User: Here are the two sequences.

Target, a NYN domain-containing protein from Hyphomicrobiales: MSEMQEETEPLRAAVYIDGFNLYHPVREMGEPFLKWCNLWRLSELLCAPQALSLRRVVFCTAMPLHKPDSLARHRLFNNAQVASGVDVIEGHYIYNDEIGRYSEKQSDINVALSLIIDGTDDLYDWAYLVSADSDQAATARVFKERFPQKKLAVVAPPNRKPPDKTMPYADLHFSISRDQIERTLLPNFVPTKDGRFVRRPAEYDPPNWWLPPDQRPKRKR

Starting minibinder, 67 residues: MTRKQFDELAKLLDKFSTFLKKYGGFDDDELEKFFKFHFKNAKSPEEFEKFLKKLEKKLEKKLKKKK

A model of the two together, with the target as the first chain:
């Protein structure tokens, strides 16, 4: 038998993003260009301190079928994420007769289902739950009961803290920083498989003074 | 297209977009037409990437000579 040592494979990670929960804190930062984020690259940065092999990124969102302009932007964003390797799961806004308006459904349920199903299928060693929704404490509790040998990271959107109710079940917790998003933006033109491009919506253009971090001289301020 | 190919092509497109806007006076509509035309004419994403790299080198050479 050979005496050579084999390098061990890094542990596996998967990242599960509640798109509705992430969207509002990013919008509240007041810098619209930060919405045009490469979620696969962001997830790589989130996993990097644990030196994990990223196996899947799931982005759970809702499509506003009743708002044509918003729908078009959501389609562009989702197409860019699919091109980047992200699995996008769409829920729908459903008309609620009791309140007479459309309400978002299913993004939080799709996050929980995807995370638990993938754990049952042994896709990962670490799951990263990206949400500040305290109702995800139930998901985190089920995770620990079902997968005692797997690890859970609870990750809050920018300017939010991981919910106190999830803390008993989190092996790691932190918040996404502005710098992490700024370093992982999608380009103006995102290539897709069909020899086509997703063009960044003009609403997400960076300011004229902004340069990608890897193209900057030393920054003053 | 593999993830690695996507990443390399996306980086190159971003650099070239910045260059053409700054030094070529392109707006976004002109950039889109330029990329669509040359991507369609390339036989593969690899050939399109090679084309952009060659063009980038030529333009950088020209800029060095002028300034």
């Amino acid at each position: 038998m050979s005496e050579m040592q084999e390098e061990t494979e890094p542990l596996r990670a998967a990242v599960y993003i509640d798109g509705f929960n992430l969207y509002h804190p990013v919008r509240e930062m007041g810098e619209p260009f930060l919405k045009w984020c490469n979620l696969w690259r962001l997830s790589e940065l989130l996993c990097a301190p644990q030196a994990l092999s990223l196996r899947r990124v799931v982005f759970c969102t809702a499509m506003p079928l009743h708002k044509p302009d918003s729908l078009a932007r959501h389609r562009l964003f989702n197409n860019a994420q699919v091109a980047s390797g992200v699995d996008v799961i769409e829920g729908h806004y459903i008309y609620n007769d009791e309140i007479g308006r459309y309400s978002e459904k299913q993004s939080d349920i799709n996050v929980a289902l995807s995370l638990i199903i993938d754990g049952t299928d042994d896709l990962y060693d670490w799951a990263y739950l990206v949400s500040a929704d305290s109702d995800q404490a139930a998901t985190a509790r089920v995770f620990k009961e079902r997968f005692p040998q797997k690890k859970l990271a609870v990750v809050a959107p920018p300017n939010r803290k991981p919910p106190d109710k999830t803390m008993p079940y989190a092996d790691l917790h932190f918040s996404i920083s502005r710098d992490q998003i700024e370093r992982t933006l999608l380009p103006n033109f995102v290539p897709t498989k069909d020899g086509r491009f997703v063009r960044r919506p003009a609403e997400y253009d960076p300011p004229n003074w902004w340069l990608p971090p890897d193209q900057r001289p030393k920054r003053k301020r | 297209m593999t993830r690695k190919q996507f990443d390399e092509l996306a980086k190159l497109l971003d650099k070239f977009s910045t260059f053409l806007k700054k030094y070529g006076g392109f707006d976004d509509d002109e950039l889109e037409k330029f990329f669509k035309f040359h991507f369609k004419n390339a036989k593969s994403p690899e050939e399109f990437e090679k084309f952009l790299k060659k063009l980038e080198k030529k333009l950088e050479k020209k800029l060095k000579k002028k300034k």

Where does the binder sit?

Advisor: All structures and binding effects discussed here are computed, with none measured. The site centres on a target strand pair carrying Phe189, Val190, Pro191, Phe197 and Arg199, flanked by loops and helices. The binder's first helix lays Phe6, Leu9 and Leu13 against target Pro191. Its second helix covers target Phe189 and Phe197 and forms salt bridges to Arg199, while its third contributes Phe48. The best design at any point serves as the reference, and each substitution is made in that binder.

User: What does Ser17→His + Glu32→Asn do?

Advisor: It ranks far lower, with no reliable binding pose. In the reference, Ser17 only grazes target Phe189, whereas Glu32 rests against that ring and pairs with target Arg199. Neutral asparagine cannot form a salt bridge, a possible cause, though the substitutions are not separated.

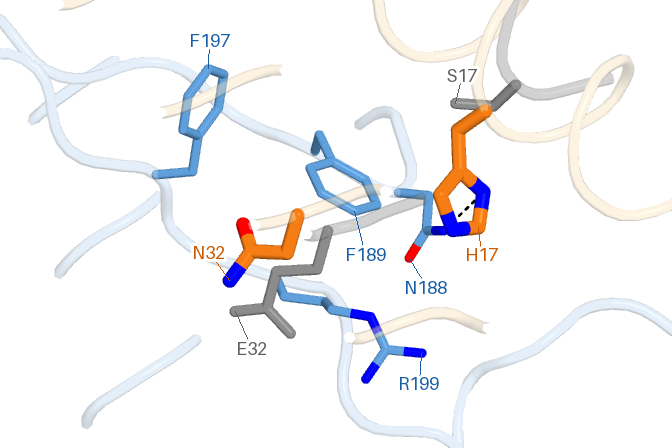
Glu32→Asn and Ser17→His near target Asn188, Phe189, Phe197 and Arg199, with old side chains gray, new ones orange and target residues blue. In every panel, a dashed line is a polar contact in that particular model; the discussion ignores those that don't recur across predictions.

User: And Arg3→Met + Thr18→Ser + Phe35→Ala + Phe39→His?

Advisor: The predicted effect is strongly negative, and the binder's placement becomes uncertain. In the reference, Arg3 lies on target Trp40 and hydrogen-bonds to the Ser84 backbone, Phe35 and Phe39 both meet target Phe197, and Thr18 has no stable partner. Stripping away so much nonpolar surface probably hurts.

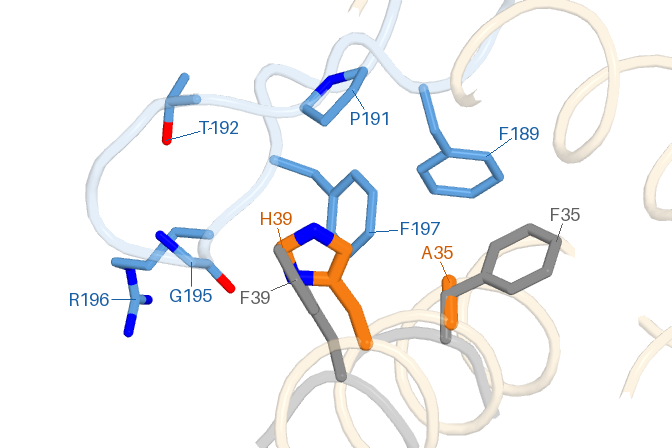
Phe39→His and Phe35→Ala beside target Phe189, Pro191, Gly195 and Phe197.

User: How about Leu13→Phe + Ser17→His + Phe39→Leu?

Advisor: This underperforms in silico. Leu13 originally touches target Pro191 and Phe197, and Phe39 touches Gly195 and Phe197. All three substitutions reshape side chains facing the strand pair, but without a dependable pose, the contacts cannot show which is responsible.

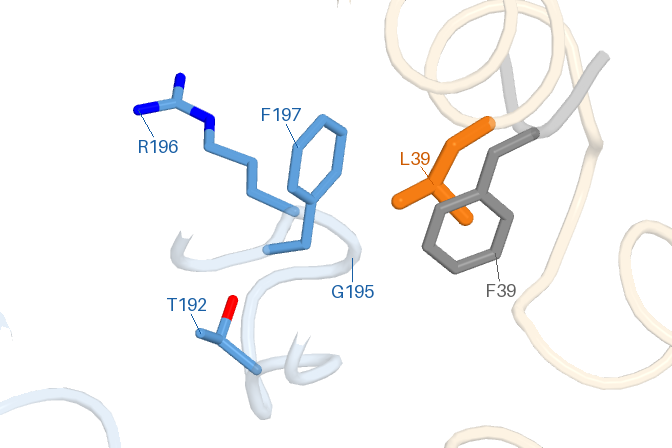
Phe39→Leu near target Thr192, Gly195, Arg196 and Phe197.

User: Next is Arg3→Val + Glu32→Asp + Lys36→Met.

Advisor: That is expected to reduce affinity sharply, and no clear pose emerges. Valine cannot supply Arg3's hydrogen bond to target Ser84, and methionine replaces a lysine lying on target Phe197. Aspartate keeps Glu32's charge but is shorter, so it may struggle to reach target Arg199.

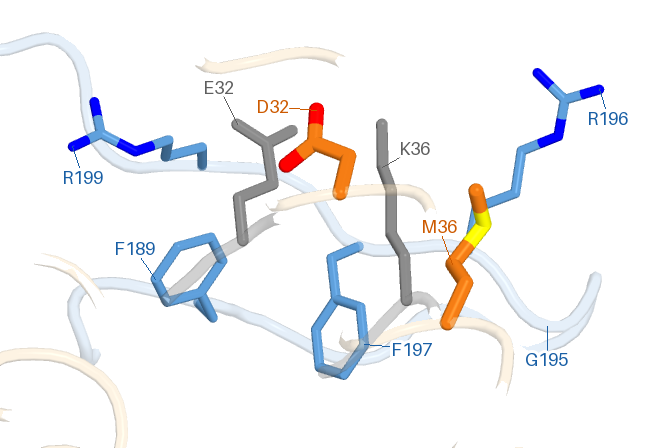
Glu32→Asp and Lys36→Met beside target Phe189, Phe197 and Arg199.

User: What happens with Ala10→Leu + Leu13→Phe?

Advisor: The design ranks higher and becomes the reference. Ala10 scarcely reaches the target, but leucine nestles against Leu186, Pro187 and Val190. Phe13 keeps leucine's partners, target Pro191 and Phe197, and adds Phe189. Together the larger side chains seem to fill spare hydrophobic space, even though binder Met1, Phe39 and Phe48 give up some contact.

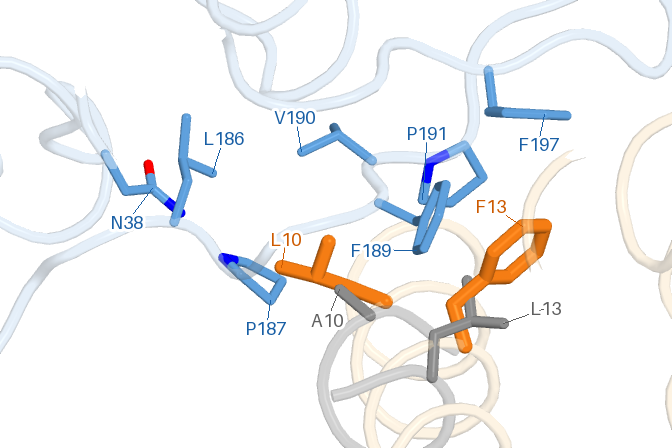
Ala10→Leu and Leu13→Phe among target Leu186, Pro187, Phe189, Val190, Pro191 and Phe197.

User: And Asp14→Val + Glu32→Leu + Phe39→Met + Lys40→Arg?

Advisor: It underperforms badly in silico, leaving the pose unresolved. In the reference, Asp14 meets target Pro187, Phe39 spans Pro191, Gly195 and Arg196, and binder Lys40 brushes Gly195. Leucine at 32 could suit the target's aromatic rings, but cannot pair with Arg199, which may be part of the cost.

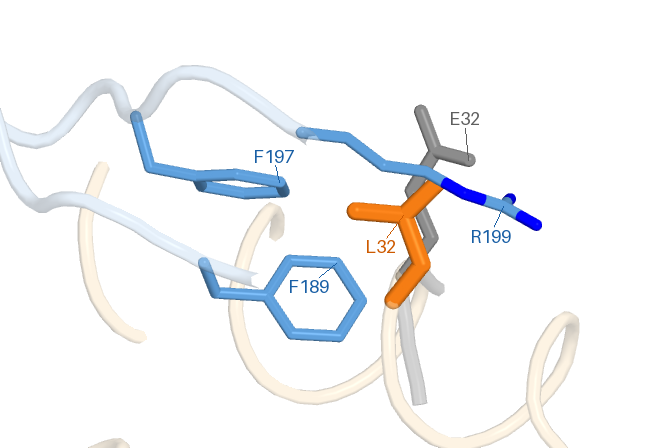
Glu32→Leu, overlaid on the reference pose, near target Phe189, Phe197 and Arg199.

User: What about Phe13→Met + Ser17→Glu + Glu32→Asn + Phe37→Glu?

Advisor: The predicted effect is negative. The pose shifts, and Glu17 gains a hydrogen bond to target Asn188 and a salt bridge to Arg200. However, Met13 trades target Phe197 for Pro187, and Asn32 loses Phe189 and Arg199. Position 37 stays off the interface. The new polar contacts apparently cannot offset the other changes.

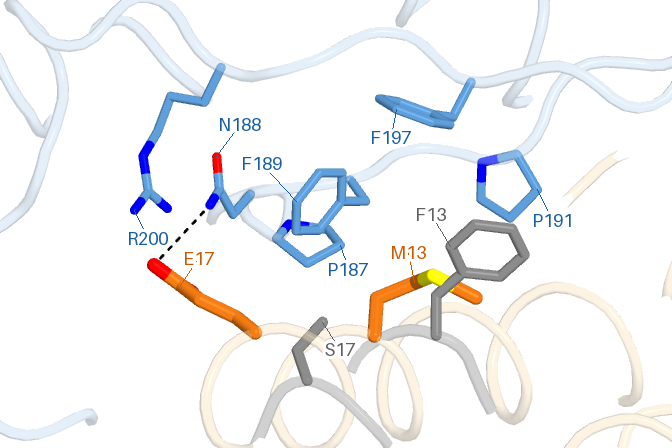
Phe13→Met and Ser17→Glu near target Pro187, Asn188, Phe189, Phe197 and Arg200.

User: How does Asp14→Ala + Thr18→Leu + Asp29→Glu fare?

Advisor: It ranks lower. Leu18 finds a new partner in target Pro212, but Ala14 only skims Pro187, where aspartate sat closely. Glu29 loses aspartate's salt bridge to target Arg199 despite having the same charge. Those losses may outweigh the added nonpolar contact.

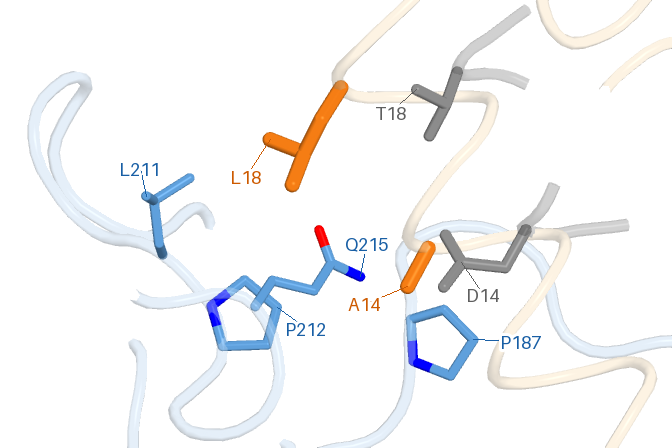
Asp14→Ala and Thr18→Leu beside target Pro187, Leu211, Pro212 and Gln215.

User: And Leu9→Gln + Asp28→Glu + Glu32→Lys + Phe35→Trp?

Advisor: A large drop in affinity is predicted, with no trustworthy pose. Lysine puts positive charge where Glu32 paired with target Arg199. Glutamine makes the contact with target Pro191 polar, tryptophan may crowd Phe189 and Phe197, and glutamate lengthens a side chain that hydrogen-bonded to Asn188. Any of these could contribute.

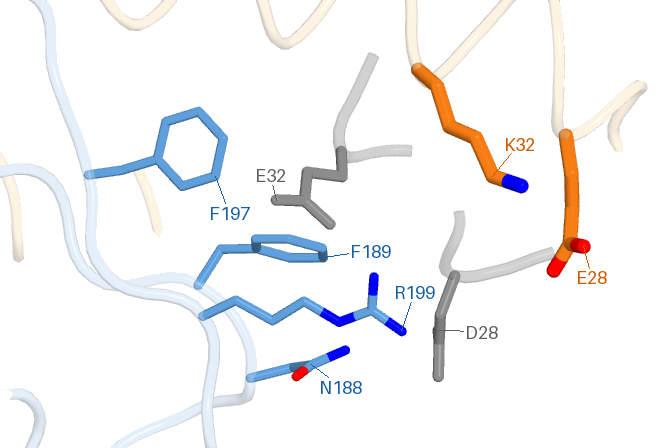
Glu32→Lys and Asp28→Glu, overlaid on the reference pose, near target Asn188, Phe189 and Arg199.

User: What does Ser17→His + Lys21→Arg + Lys36→Glu do?

Advisor: It outperforms in silico and is the new reference. His17 reaches further than serine, lying against target Asn188 and hydrogen-bonding to Arg200. Lys21 had no lasting contact, whereas arginine hydrogen-bonds to target Asn208 and the Pro207 backbone. Glu36 keeps target Phe197 and adds Arg196, where negative charge plausibly fits better. His17 also appeared in lower-ranked designs, so the credit belongs to the combination.

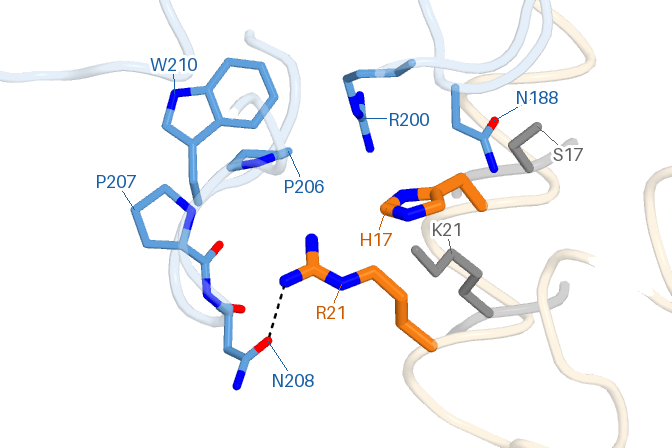
Lys21→Arg and Ser17→His, with the old binder overlaid on the new pose, near target Asn188, Arg200, Pro207 and Asn208.

User: Then Leu9→Ile + Asp28→Asn + Lys50→Ala + Lys65→Ala?

Advisor: This is expected to enhance affinity, and all four carry forward into the reference. The contacts do not explain why. Position 9 still touches target Pro191, position 28 still lies against Arg199, and neither alanine engages the target, just as neither lysine did.

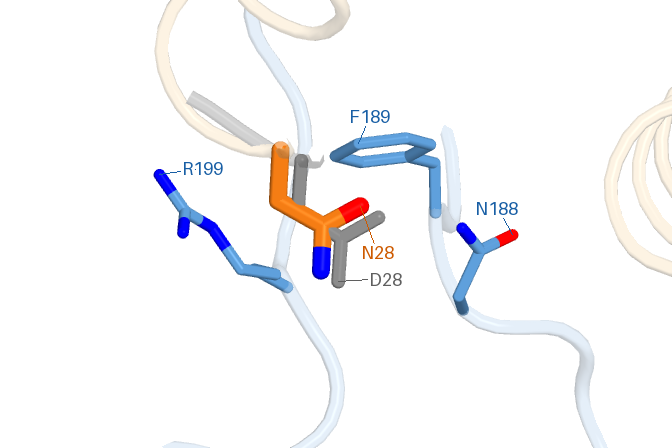
Asp28→Asn beside target Asn188, Phe189 and Arg199.

User: What about Phe26→Gly + Glu32→Asn + Phe35→Ile?

Advisor: The ranking falls a long way. Asn32 stays on target Phe189 but lacks the Arg199 salt bridge, while Ile35 keeps Phe197 and loses Phe189. Position 26 is off the interface either way. Binder Thr18, which in the reference touches target Leu211 and hydrogen-bonds to Gln215, also loses those interactions.

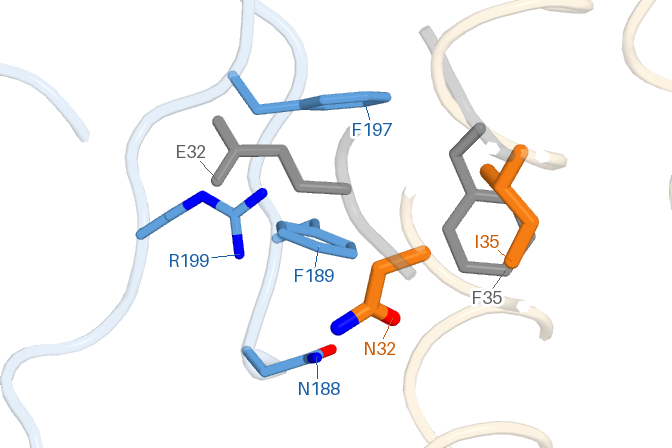
Glu32→Asn and Phe35→Ile, with the old binder overlaid on the new pose, near target Phe189, Phe197 and Arg199.

User: And Glu32→Asn + Phe48→Val?

Advisor: Here the predicted effect is large and negative. Asn32 touches both target Phe189 and Arg199, but without the charge pairing. Valine no longer reaches target Phe197 as Phe48 did, and binder Leu31 comes away from Phe189. Staying close to the arginine does not seem sufficient.

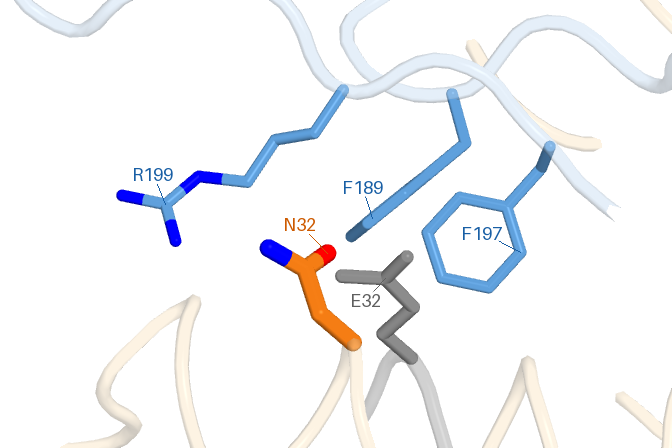
Glu32→Asn next to target Phe189, Phe197 and Arg199.

User: How about Phe26→Gly + Lys61→Glu?

Advisor: It ranks about level, so the reference stays. Neither the loop position 26 nor position 61 in the third helix holds a contact with the target, before or after. That probably explains why such different side chains are tolerated.

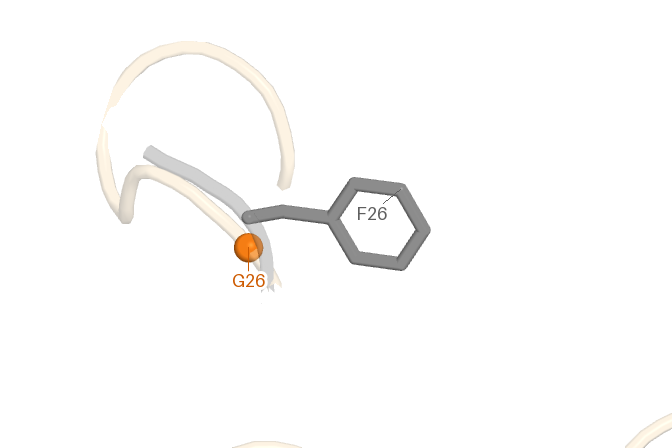
Phe26→Gly, with no target residue near enough to be drawn.

User: Next is Asp29→Glu + Glu32→Asn + Phe35→Ile.

Advisor: It underperforms by a wide margin in silico. Glu29 preserves its salt bridge to target Arg199 this time, but Asn32 forms none, and binder Ile35 and Leu31 both lose target Phe189. An acid at 29 apparently cannot make up for those changes.

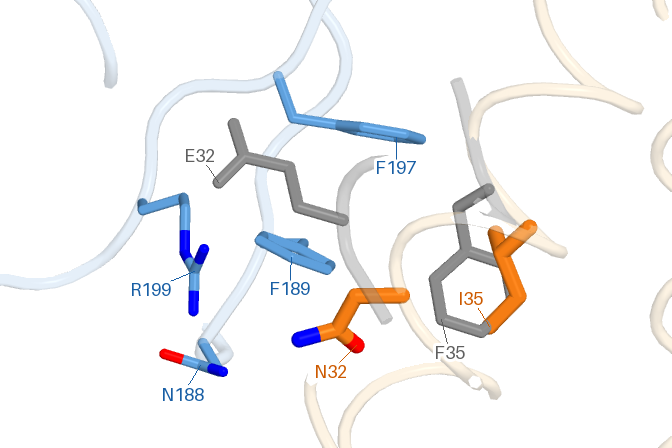
Glu32→Asn and Phe35→Ile facing target Asn188, Phe189, Phe197 and Arg199.

User: What does Phe26→Gly + Glu32→Asn give?

Advisor: Affinity is expected to fall steeply. Asn32 keeps target Phe189 and exchanges the Arg199 salt bridge for a hydrogen bond to Asn188, while binder His17 loses its bond to Arg200. Since Phe26→Gly was tolerated alongside Lys61→Glu, losing Glu32 is the likely cause.

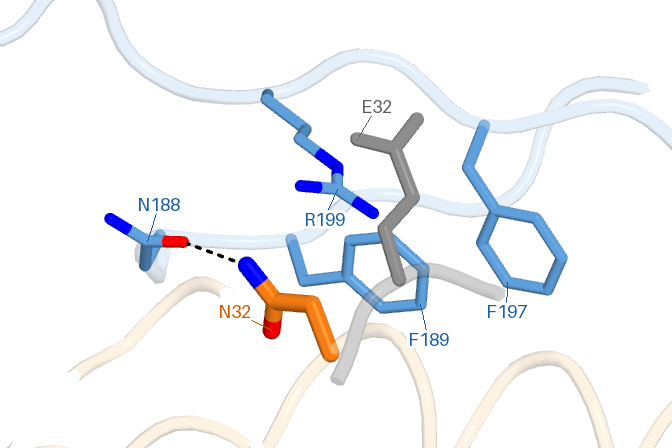
Glu32→Asn among target Asn188, Phe189, Phe197 and Arg199.

User: And Lys11→Asp + Asp29→Glu + Phe35→Ile?

Advisor: This ranks much lower. Lys11 merely grazed target Asp214, and aspartate gains a salt bridge to target Arg41. But Glu29 leaves target Arg199, Ile35 again misses Phe189, and binder Asp14 loses Pro187. With Glu32 retained, this suggests that the flat ring at 35 matters too, though it is not isolated.

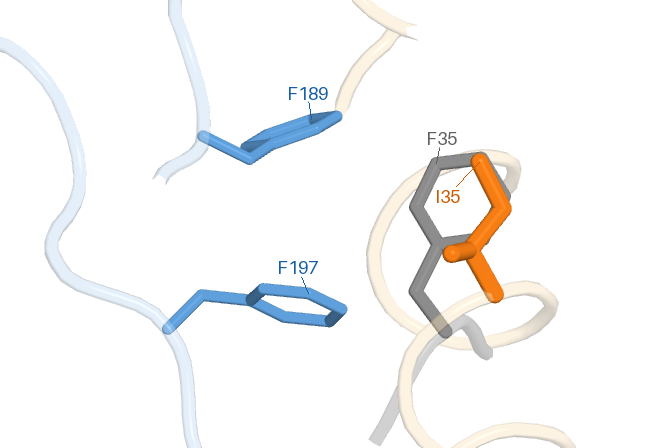
Phe35→Ile beside target Phe189 and Phe197.

User: What about Thr18→Leu + Gly24→Phe?

Advisor: The predicted effect is negative. Leu18 still touches target Leu211, but has no hydroxyl to hydrogen-bond to Gln215, and binder Asp14 loses its backbone bond to that glutamine. Phe24, like the glycine, finds no target partner, though replacing a loop glycine could strain the binder.

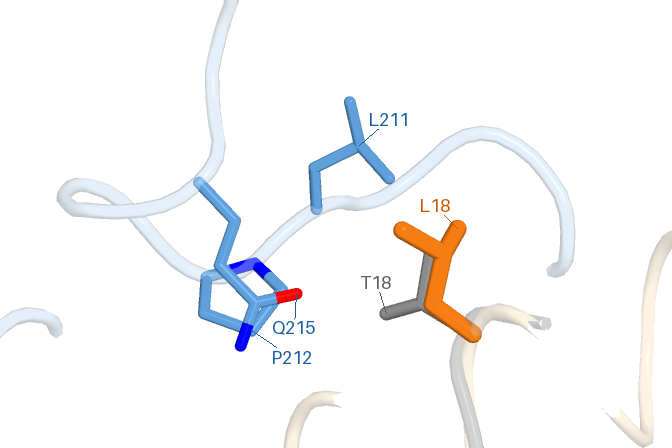
Thr18→Leu near target Leu211, Pro212 and Gln215.

User: Which design comes out best overall?

Advisor: The one combining Leu9→Ile + Ala10→Leu + Leu13→Phe + Ser17→His + Lys21→Arg + Asp28→Asn + Lys36→Glu + Lys50→Ala + Lys65→Ala. It ranks far higher than the start, and its interface is predicted with confidence.

Final sequence: MTRKQFDEILKLFDKFHTFLRKYGGFDNDELEKFFEFHFKNAKSPEEFEAFLKKLEKKLEKKLKAKK

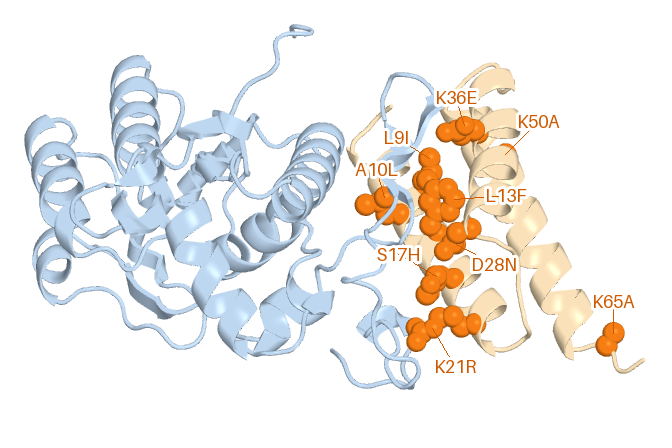
The whole final complex, with the target pale blue, the binder pale orange and side chains that differ from the start as orange spheres.

User: So what does this target want from a binder?

Advisor: The predictions favor a well-filled hydrophobic centre over target Pro187, Phe189, Val190, Pro191 and Phe197. The binder supplies it with aliphatic side chains at 9, 10 and 31 and phenylalanines at 6, 13, 35, 39 and 48.

Around that centre, they favor acids facing the target's arginines: above all Glu32 at Arg199, supported by Asp29, with Glu36 near Arg196. Along the first helix, they favor polar side chains with suitable reach: Arg3 to target Ser84, Asp14 by Pro187, His17 to Arg200, Thr18 to Gln215 and Arg21 to Asn208.

They argue against replacing Glu32, since every design with asparagine, aspartate, leucine or lysine there ranks lower. So does every design that changes Phe35 or Phe39, or puts leucine at 18. All these substitutions come in combinations, so individual effects remain inferences. Even so, the predictions favor keeping the aromatic centre and the Glu32 salt bridge over trading them for new contacts at the rim.